Editing a minibinder against a RES domain-containing protein

The starting design is a 67-residue minibinder that lays a strand, a helix and its C-terminal tail against a RES domain-containing protein from Terriglobia. All structures and outcomes here are a model's predictions, not laboratory measurements.

Target: MPGLWRLYRAKYGAGLDGIGGTFADGRWHSRGDRVAYFGASPAIAVLERLAHTDADLLPGDLRLAHFEYPEAVSTIRVEELSALPADWIQNEAAMRGIARQWWRERSSCLLLVPSAILPEESNLLFNPQHPQAASLQLVGERPFRFDPRLL

Starting design: MRARRYERYTVYPEQNGDTITFVIEPLGFHGHTVVLDYPASAPEDSIDEFEDELDYAVDIARDDVAI

Structure prediction before any mutation:
């Protein structure tokens, strides 16, 4: 079972309602679709945030949160839906199309996707409208600051 | 479209009938654009009244499109 790790700003909450997906397209979701993202490990969750934010814009109120499901949760690997083309990292429109179908159909609660930054690692999409979404439990969380050597 | 620069992003307001759309280009959010739609009720000056909402949308989008 992959981990479910998320960095979030304390002032806004964990974002498990997926509202952030309504404001912008992502590689794996269309703008308007309520979706939230987890890193499969705390390291990848941290790396993903660092890759998308300039160092001088990192907020001071980040929290690192660990979630889990107490029971088995429906999870699909994106490769089970479609073979990924060799250029999948650059082809965001095609990836968005595959994930949008998953989201609309509520095929599973979680979708396991490779990380574009480090493809040996994984992230998970979370569909808050799936019947199993409400069973997600916070295991623990703490304030998080990036090590200055990473900046 | 008239761009307005804020500390962490640039906002391009556009009115389309009874909807105003804010297209936001966040600083350091590479390859991603944040979009908010509101009912058309205000001229360009009301952008300043939306600063908290714009910050929220940008910050939340970063949390959810960081993949």
């Amino acid at each position: 079972m992959p981990g479910l790790w998320r960095l979030y700003r304390a002032k806004y909450g964990a974002g498990l309602d997926g509202i952030g997906g309504t404001f912008a397209d992502g590689r794996w979701h269309s703008r308007g679709d309520r979706v939230a993202y987890f890193g499969a490990s705390p390291a990848i969750a941290v790396l993903e945030r660092l890759a998308h934010t300039d160092a001088d814009l990192l907020p001071g109120d980040l929290r690192l949160a660990h979630f889990e499901y107490p029971e088995a949760v429906s999870t699909i690997r994106v490769e089970e839906l479609s073979a990924l083309p060799a250029d999948w990292i650059q082809n965001e429109a095609a990836m968005r199309g595959i994930a949008r179908q998953w989201w609309r159909e509520r095929s599973s609660c979680l979708l396991l996707v490779p990380s574009a930054i480090l493809p040996e690692e994984s992230n998970l999409l979370f569909n808050p409208q799936h019947p199993q979404a409400a069973s997600l439990q916070l295991v623990g969380e703490r304030p998080f600051r990036f090590d200055p050597r990473l900046l | 479209m008239r761009a307005r620069r804020y500390e962490r992003y640039t906002v391009y307001p556009e009115q389309n009938g009874d909807t105003i759309t804010f297209v936001i280009e966040p600083l350091g959010f590479h390859g991603h654009t944040v979009v908010l739609d509101y009912p058309a009720s205000a001229p360009e000056d009301s952008i300043d009244e939306f600063e908290d909402e714009l910050d929220y949308a940008v910050d939340i989008a970063r949390d959810d499109v960081a993949i």

Binder V34, L36, Y56, A57 and I60 gather around target F23. On the binder's helix, D59, D63 and D64 form salt bridges with target R9, R49 and R6 respectively, and the terminal I67 rests on target Y37, E48 and N123. Edits always refer to the binder. Each candidate is compared with the reference, the best design so far.

Is the predicted effect of A57D/R62E on affinity positive, negative or null? Result: Negative. Helix residue A57 originally touches target F23, while binder R62 grazes target H52 and T53. A charge against the aromatic ring may be costly, but the edits come together and the new pose is uncertain.

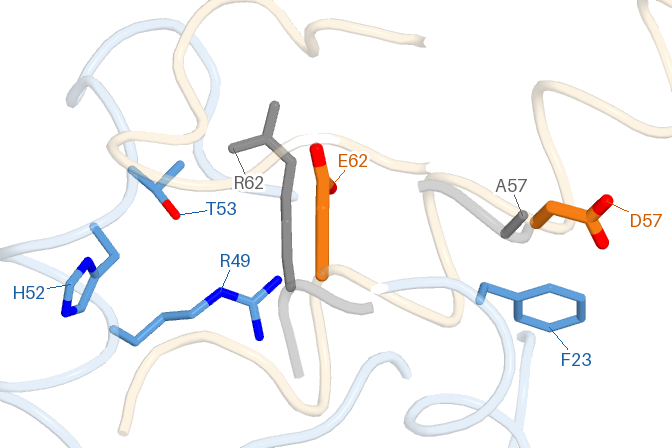
A57D/R62E near target F23, H52 and T53, with old side chains gray, new ones orange and target residues blue. In every panel, a dashed line is a polar contact in that particular model; some don't hold up in repeat predictions, and the text doesn't count them.

Is the R62K variant expected to bind worse? Result: No, about equally. Lysine keeps the charge and only brushes target R49 and L57, so the position appears peripheral.

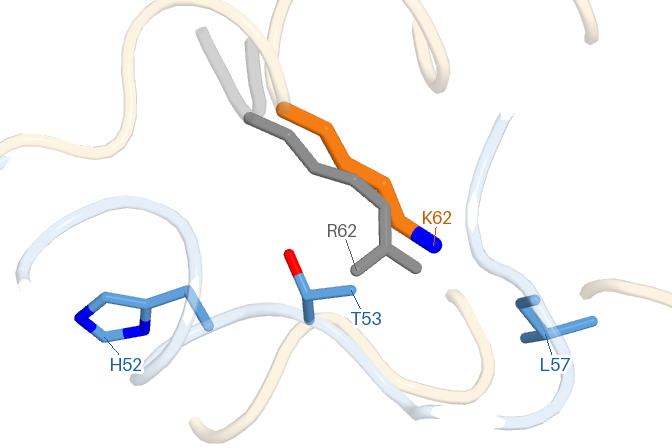
R62K near target H52, T53 and L57.

Does G28H/D64F make a better or a worse predicted binder? Result: Neither; it stays comparable. Loop residue G28 lies just within reach of target H52 and D54, and phenylalanine removes the charge that pairs with target R6. The candidate cannot be placed reliably, so the tie teaches little.

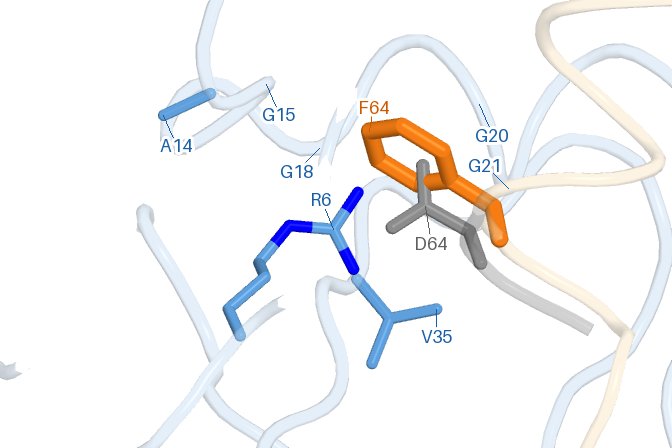
D64F near target R6, G20 and V35.

If the reference acquires R62L/D63V, which way does modelled binding move? Result: Probably nowhere. Binder L62 makes no lasting contact, and V63 gives up the salt bridge to target R49. The contacts do not explain why this loss is tolerated.

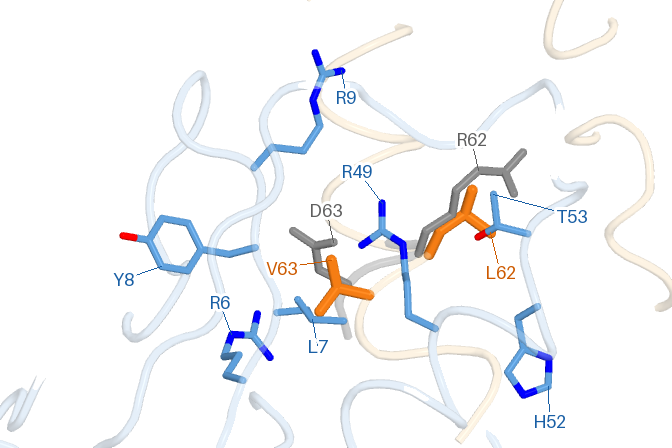
R62L/D63V near target R6, L7 and R49.

What effect is I67V predicted to have on affinity? Result: Essentially none. The shorter tail residue still reaches target Y37, E48 and N123, and its backbone adds a hydrogen bond to target R27.

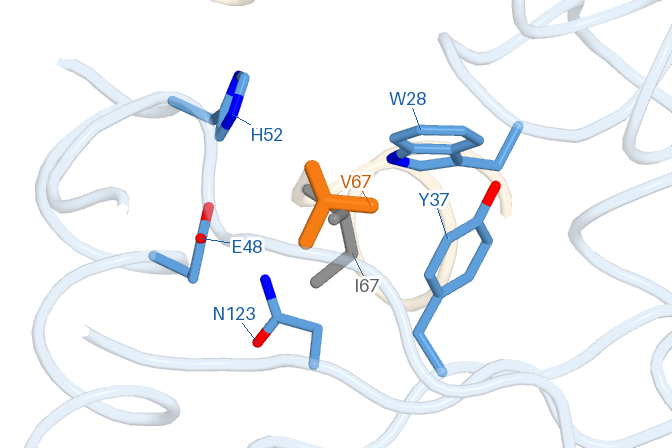
I67V near target Y37, E48 and N123.

Should we expect the H32R variant to bind worse? Result: No, better. The loop histidine hardly meets the target, whereas arginine lies against target G26 and forms a salt bridge with E92. That pairing plausibly outweighs repulsion from target R27 and R96. Binder H30 also settles onto target H52, and H32R joins the reference.

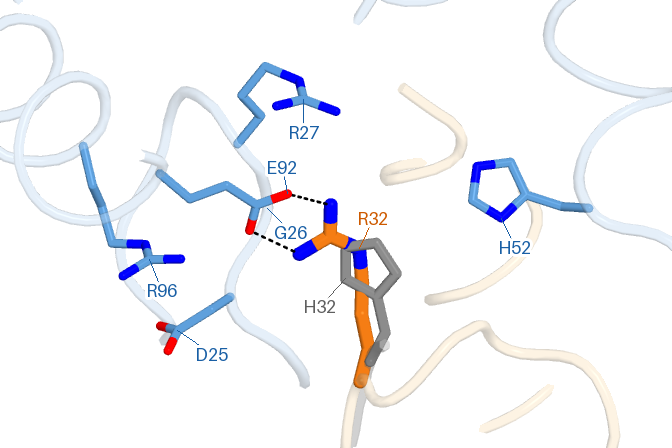
H32R near target G26, R27, E92 and R96.

Does D64S improve or weaken predicted binding? Result: It improves it. Serine stays against target G20 but loses the salt bridge to R6, while binder R62 and I67 gain contacts with target H52. The smaller residue may let the helix end seat differently. D64S is carried forward.

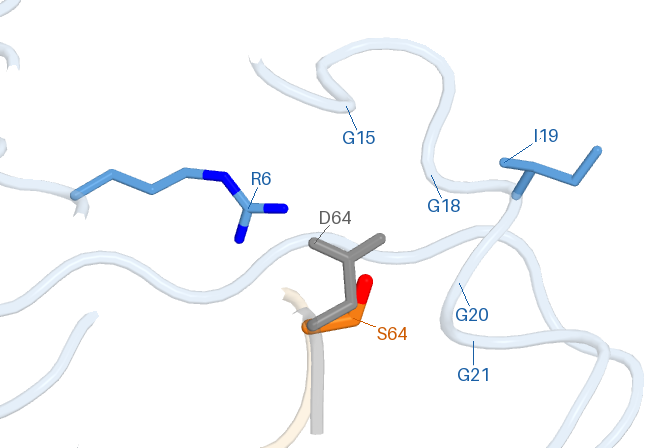
D64S near target R6 and G20.

With E7G/V65R added, where does modelled binding go? Result: Sharply downward. Position 7 has only glancing contacts before and after. At the helix end, binder R65 gains a salt bridge to target E48, but the pose shifts and binder H30 leaves target A51 and H52. Arginine may be too bulky here, though glycine could also loosen its loop.

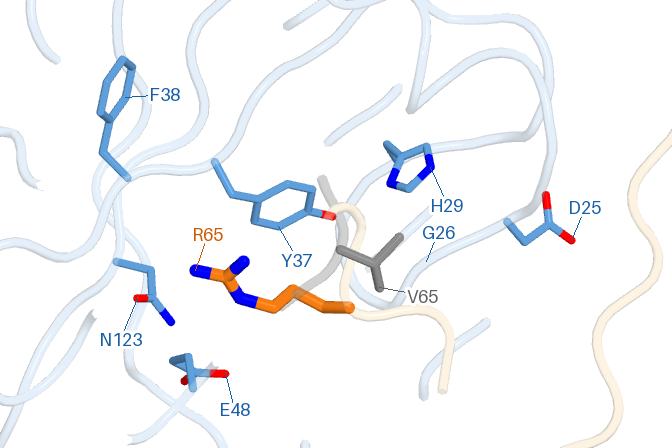
V65R near target H29, Y37 and E48.

Is the computed effect of I60L on affinity positive, negative or null? Result: Null. Leucine keeps target Y12 and F23 while losing I19 and G20, which suggests some freedom in the shape of this hydrophobic contact.

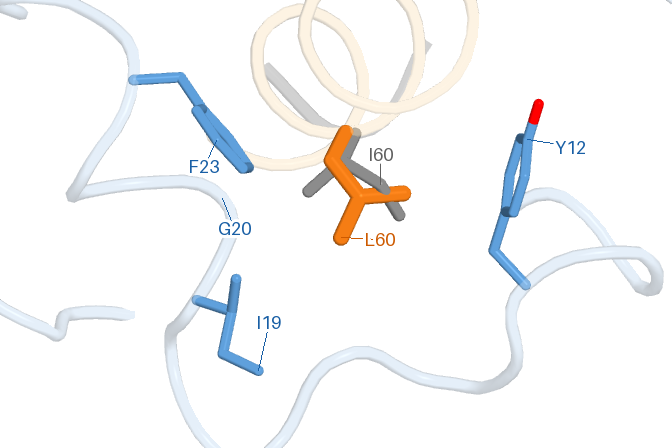
I60L near target Y12, I19, G20 and F23.

Is the R62I variant predicted to bind worse? Result: No, much the same. By now binder R62 hydrogen-bonds to target H52. Isoleucine only skims it, so those bonds seem dispensable.

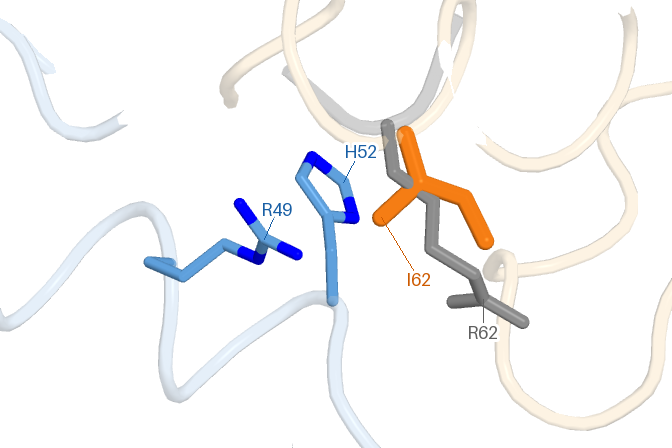
R62I near target R49 and H52.

Does L27R/I67F give a better or a worse binder in the model? Result: A far better one. In the binder's loop, R27 keeps leucine's contact with target L57 and adds salt bridges to target D54 and D56. At the tail, F67 moves away from target A51 and H52 to lie against Y37, F38, E48 and N123. Binder G28 and S64 also gain backbone hydrogen bonds with target T53 and Y37 respectively. Charge pairing and aromatic packing could both contribute, and both edits enter the reference.

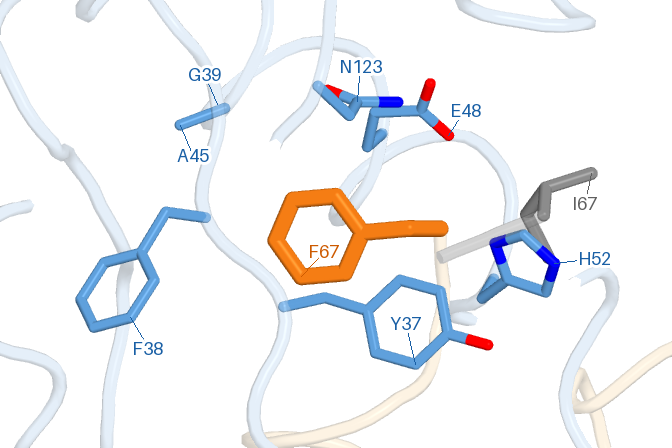
I67F near target Y37, F38, E48 and N123.

If the reference takes on I60V, which way does predicted binding move? Result: It stays flat. Valine exchanges contacts with target G20 and F23 for Y12, again suggesting that several aliphatic shapes fit.

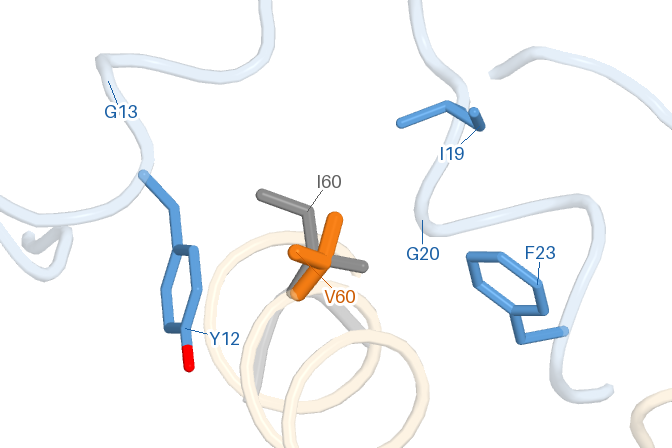
I60V near target Y12, G20 and F23.

What is the expected effect of F29W/A66S on affinity? Result: About null. Both loop positions touch target H52 before and after, so the larger ring and the added hydroxyl seem to be accommodated without benefit.

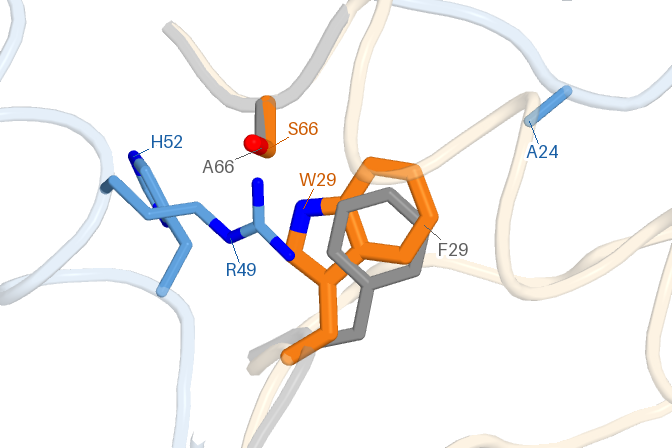
F29W/A66S near target H52.

Is the R62Y/V65S variant predicted to bind worse? Result: Yes, far worse. Binder Y62 loses arginine's close contact with target R49 and H52, and S65 gives up valine's packing on target H29 and Y37. Binder R27 also loses its bridge to target D54. Since position 62 tolerates several replacements, the lost valine is the likelier cause, though it is not tested alone.

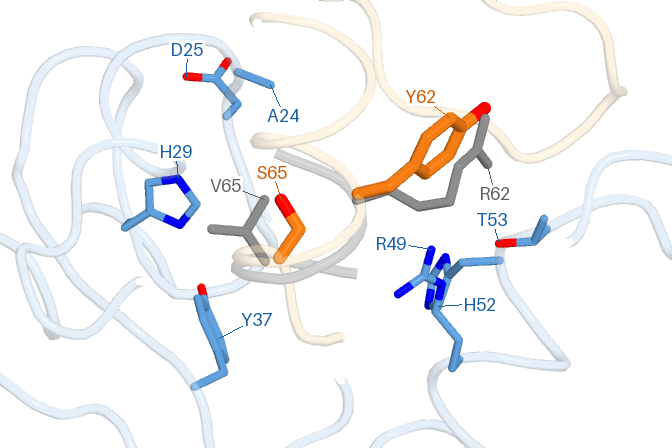
R62Y/V65S near target H29, Y37, R49 and H52.

On the current reference, does R62I make a better or a worse predicted binder? Result: Neither. Isoleucine still packs against target R49, shedding both a like-charge clash there and a hydrogen bond to H52. These changes may cancel.

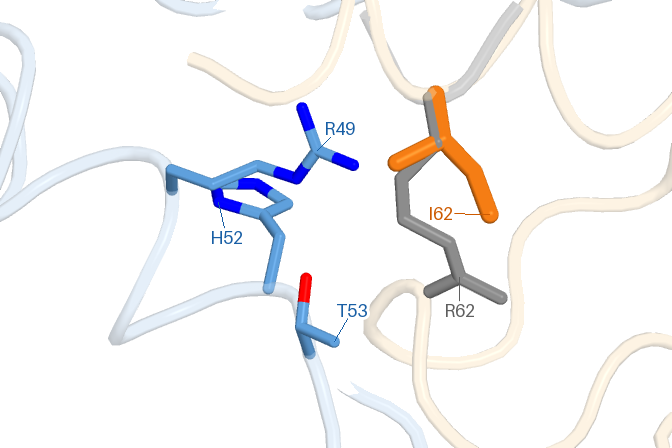
R62I near target R49, H52 and T53.

Suppose the reference acquires R27H/D59Y: where does modelled binding go? Result: Steeply down. Binder H27 loses arginine's hold on target D54, D56 and L57. On the helix, Y59 hydrogen-bonds to target R9 and R49 but cannot keep the salt bridge to R9. Either loss of charge pairing could be responsible.

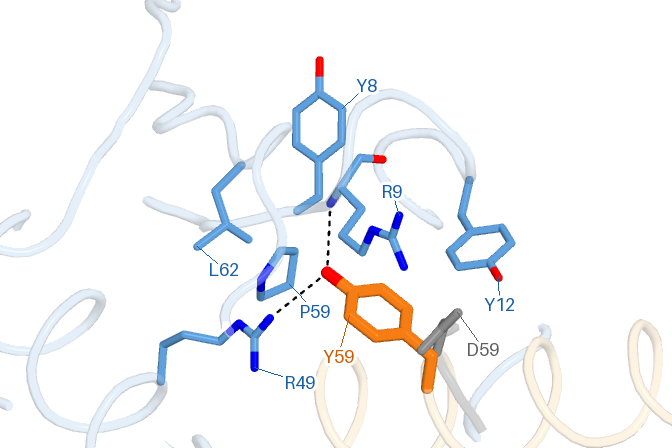
D59Y near target R9, Y12 and R49.

Is the predicted effect of E51R/S64D on affinity positive, negative or null? Result: Positive. Helix position 51 makes no stable target contact in either form. Binder D64 restores the salt bridge to target R6 and keeps the backbone bond to Y37, despite the nearby target D17. Serine was favored earlier, so the preference may depend on the surrounding design, or E51R may help indirectly. Both edits are kept.

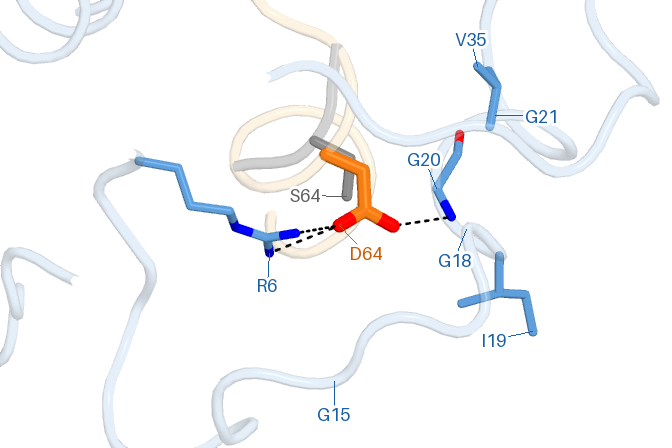
S64D near target R6, G20 and V35.

Is the D63T variant expected to bind worse? Result: Yes, much worse. Threonine still touches target Y8 but loses the salt bridge to R49 and the hydrogen bond to the R9 backbone. Binder R27 also lets go of target D54. Valine was tolerated here alongside R62L in the starting design, so the aspartate may matter mainly in the later interface.

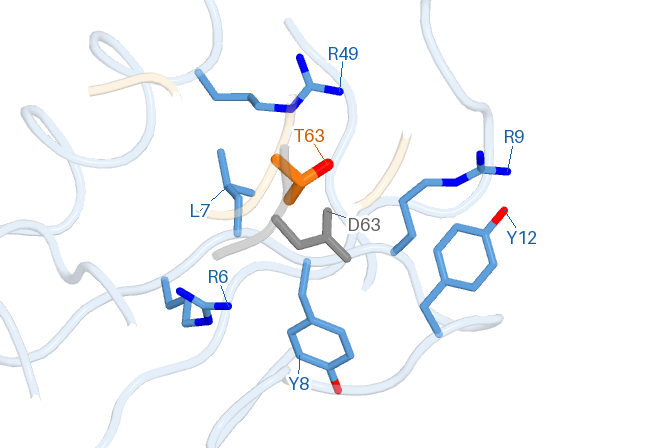
D63T near target Y8, R9 and R49.

The best design carries L27R/H32R/E51R/I67F, with position 64 back to aspartate. It is predicted to bind far better than the start, and its modelled interface is confident.

Final design: MRARRYERYTVYPEQNGDTITFVIEPRGFHGRTVVLDYPASAPEDSIDEFRDELDYAVDIARDDVAF

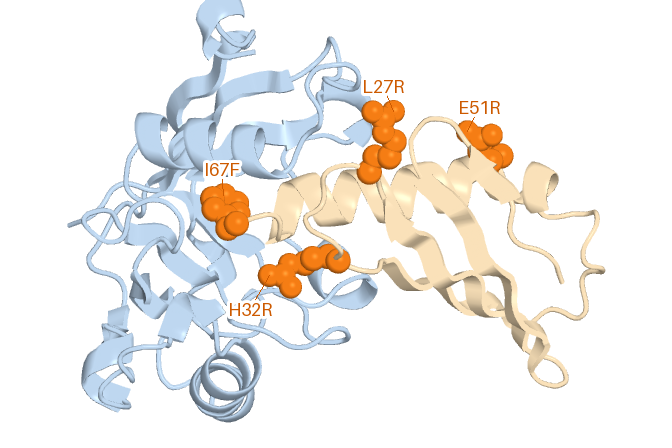
The final complex, with the target pale blue, the binder pale orange and side chains that differ from the start as orange spheres.

For this target, the predictions favor a hydrophobic patch flanked by matched charges. Binder L36, Y56, A57 and I60 cover target F23, and binder V35 bonds to its backbone. Position 60 accepts isoleucine, leucine or valine. Aspartates at binder 59, 63 and 64 face target R9, R49 and R6, with the clearest support for D63 and a context-dependent choice at 64. Arginine is favored at binder 32, facing target E92. So is the combination of arginine at 27, facing target D54 and D56, with phenylalanine at 67, against target Y37 and F38.

Binder position 62 accepts lysine, leucine or isoleucine without predicted gain. The predictions argue against threonine at 63 in the final design and, more tentatively because these edits come in pairs, against a charge at 57, replacing the compact valine at 65, or removing the charges at 27 and 59.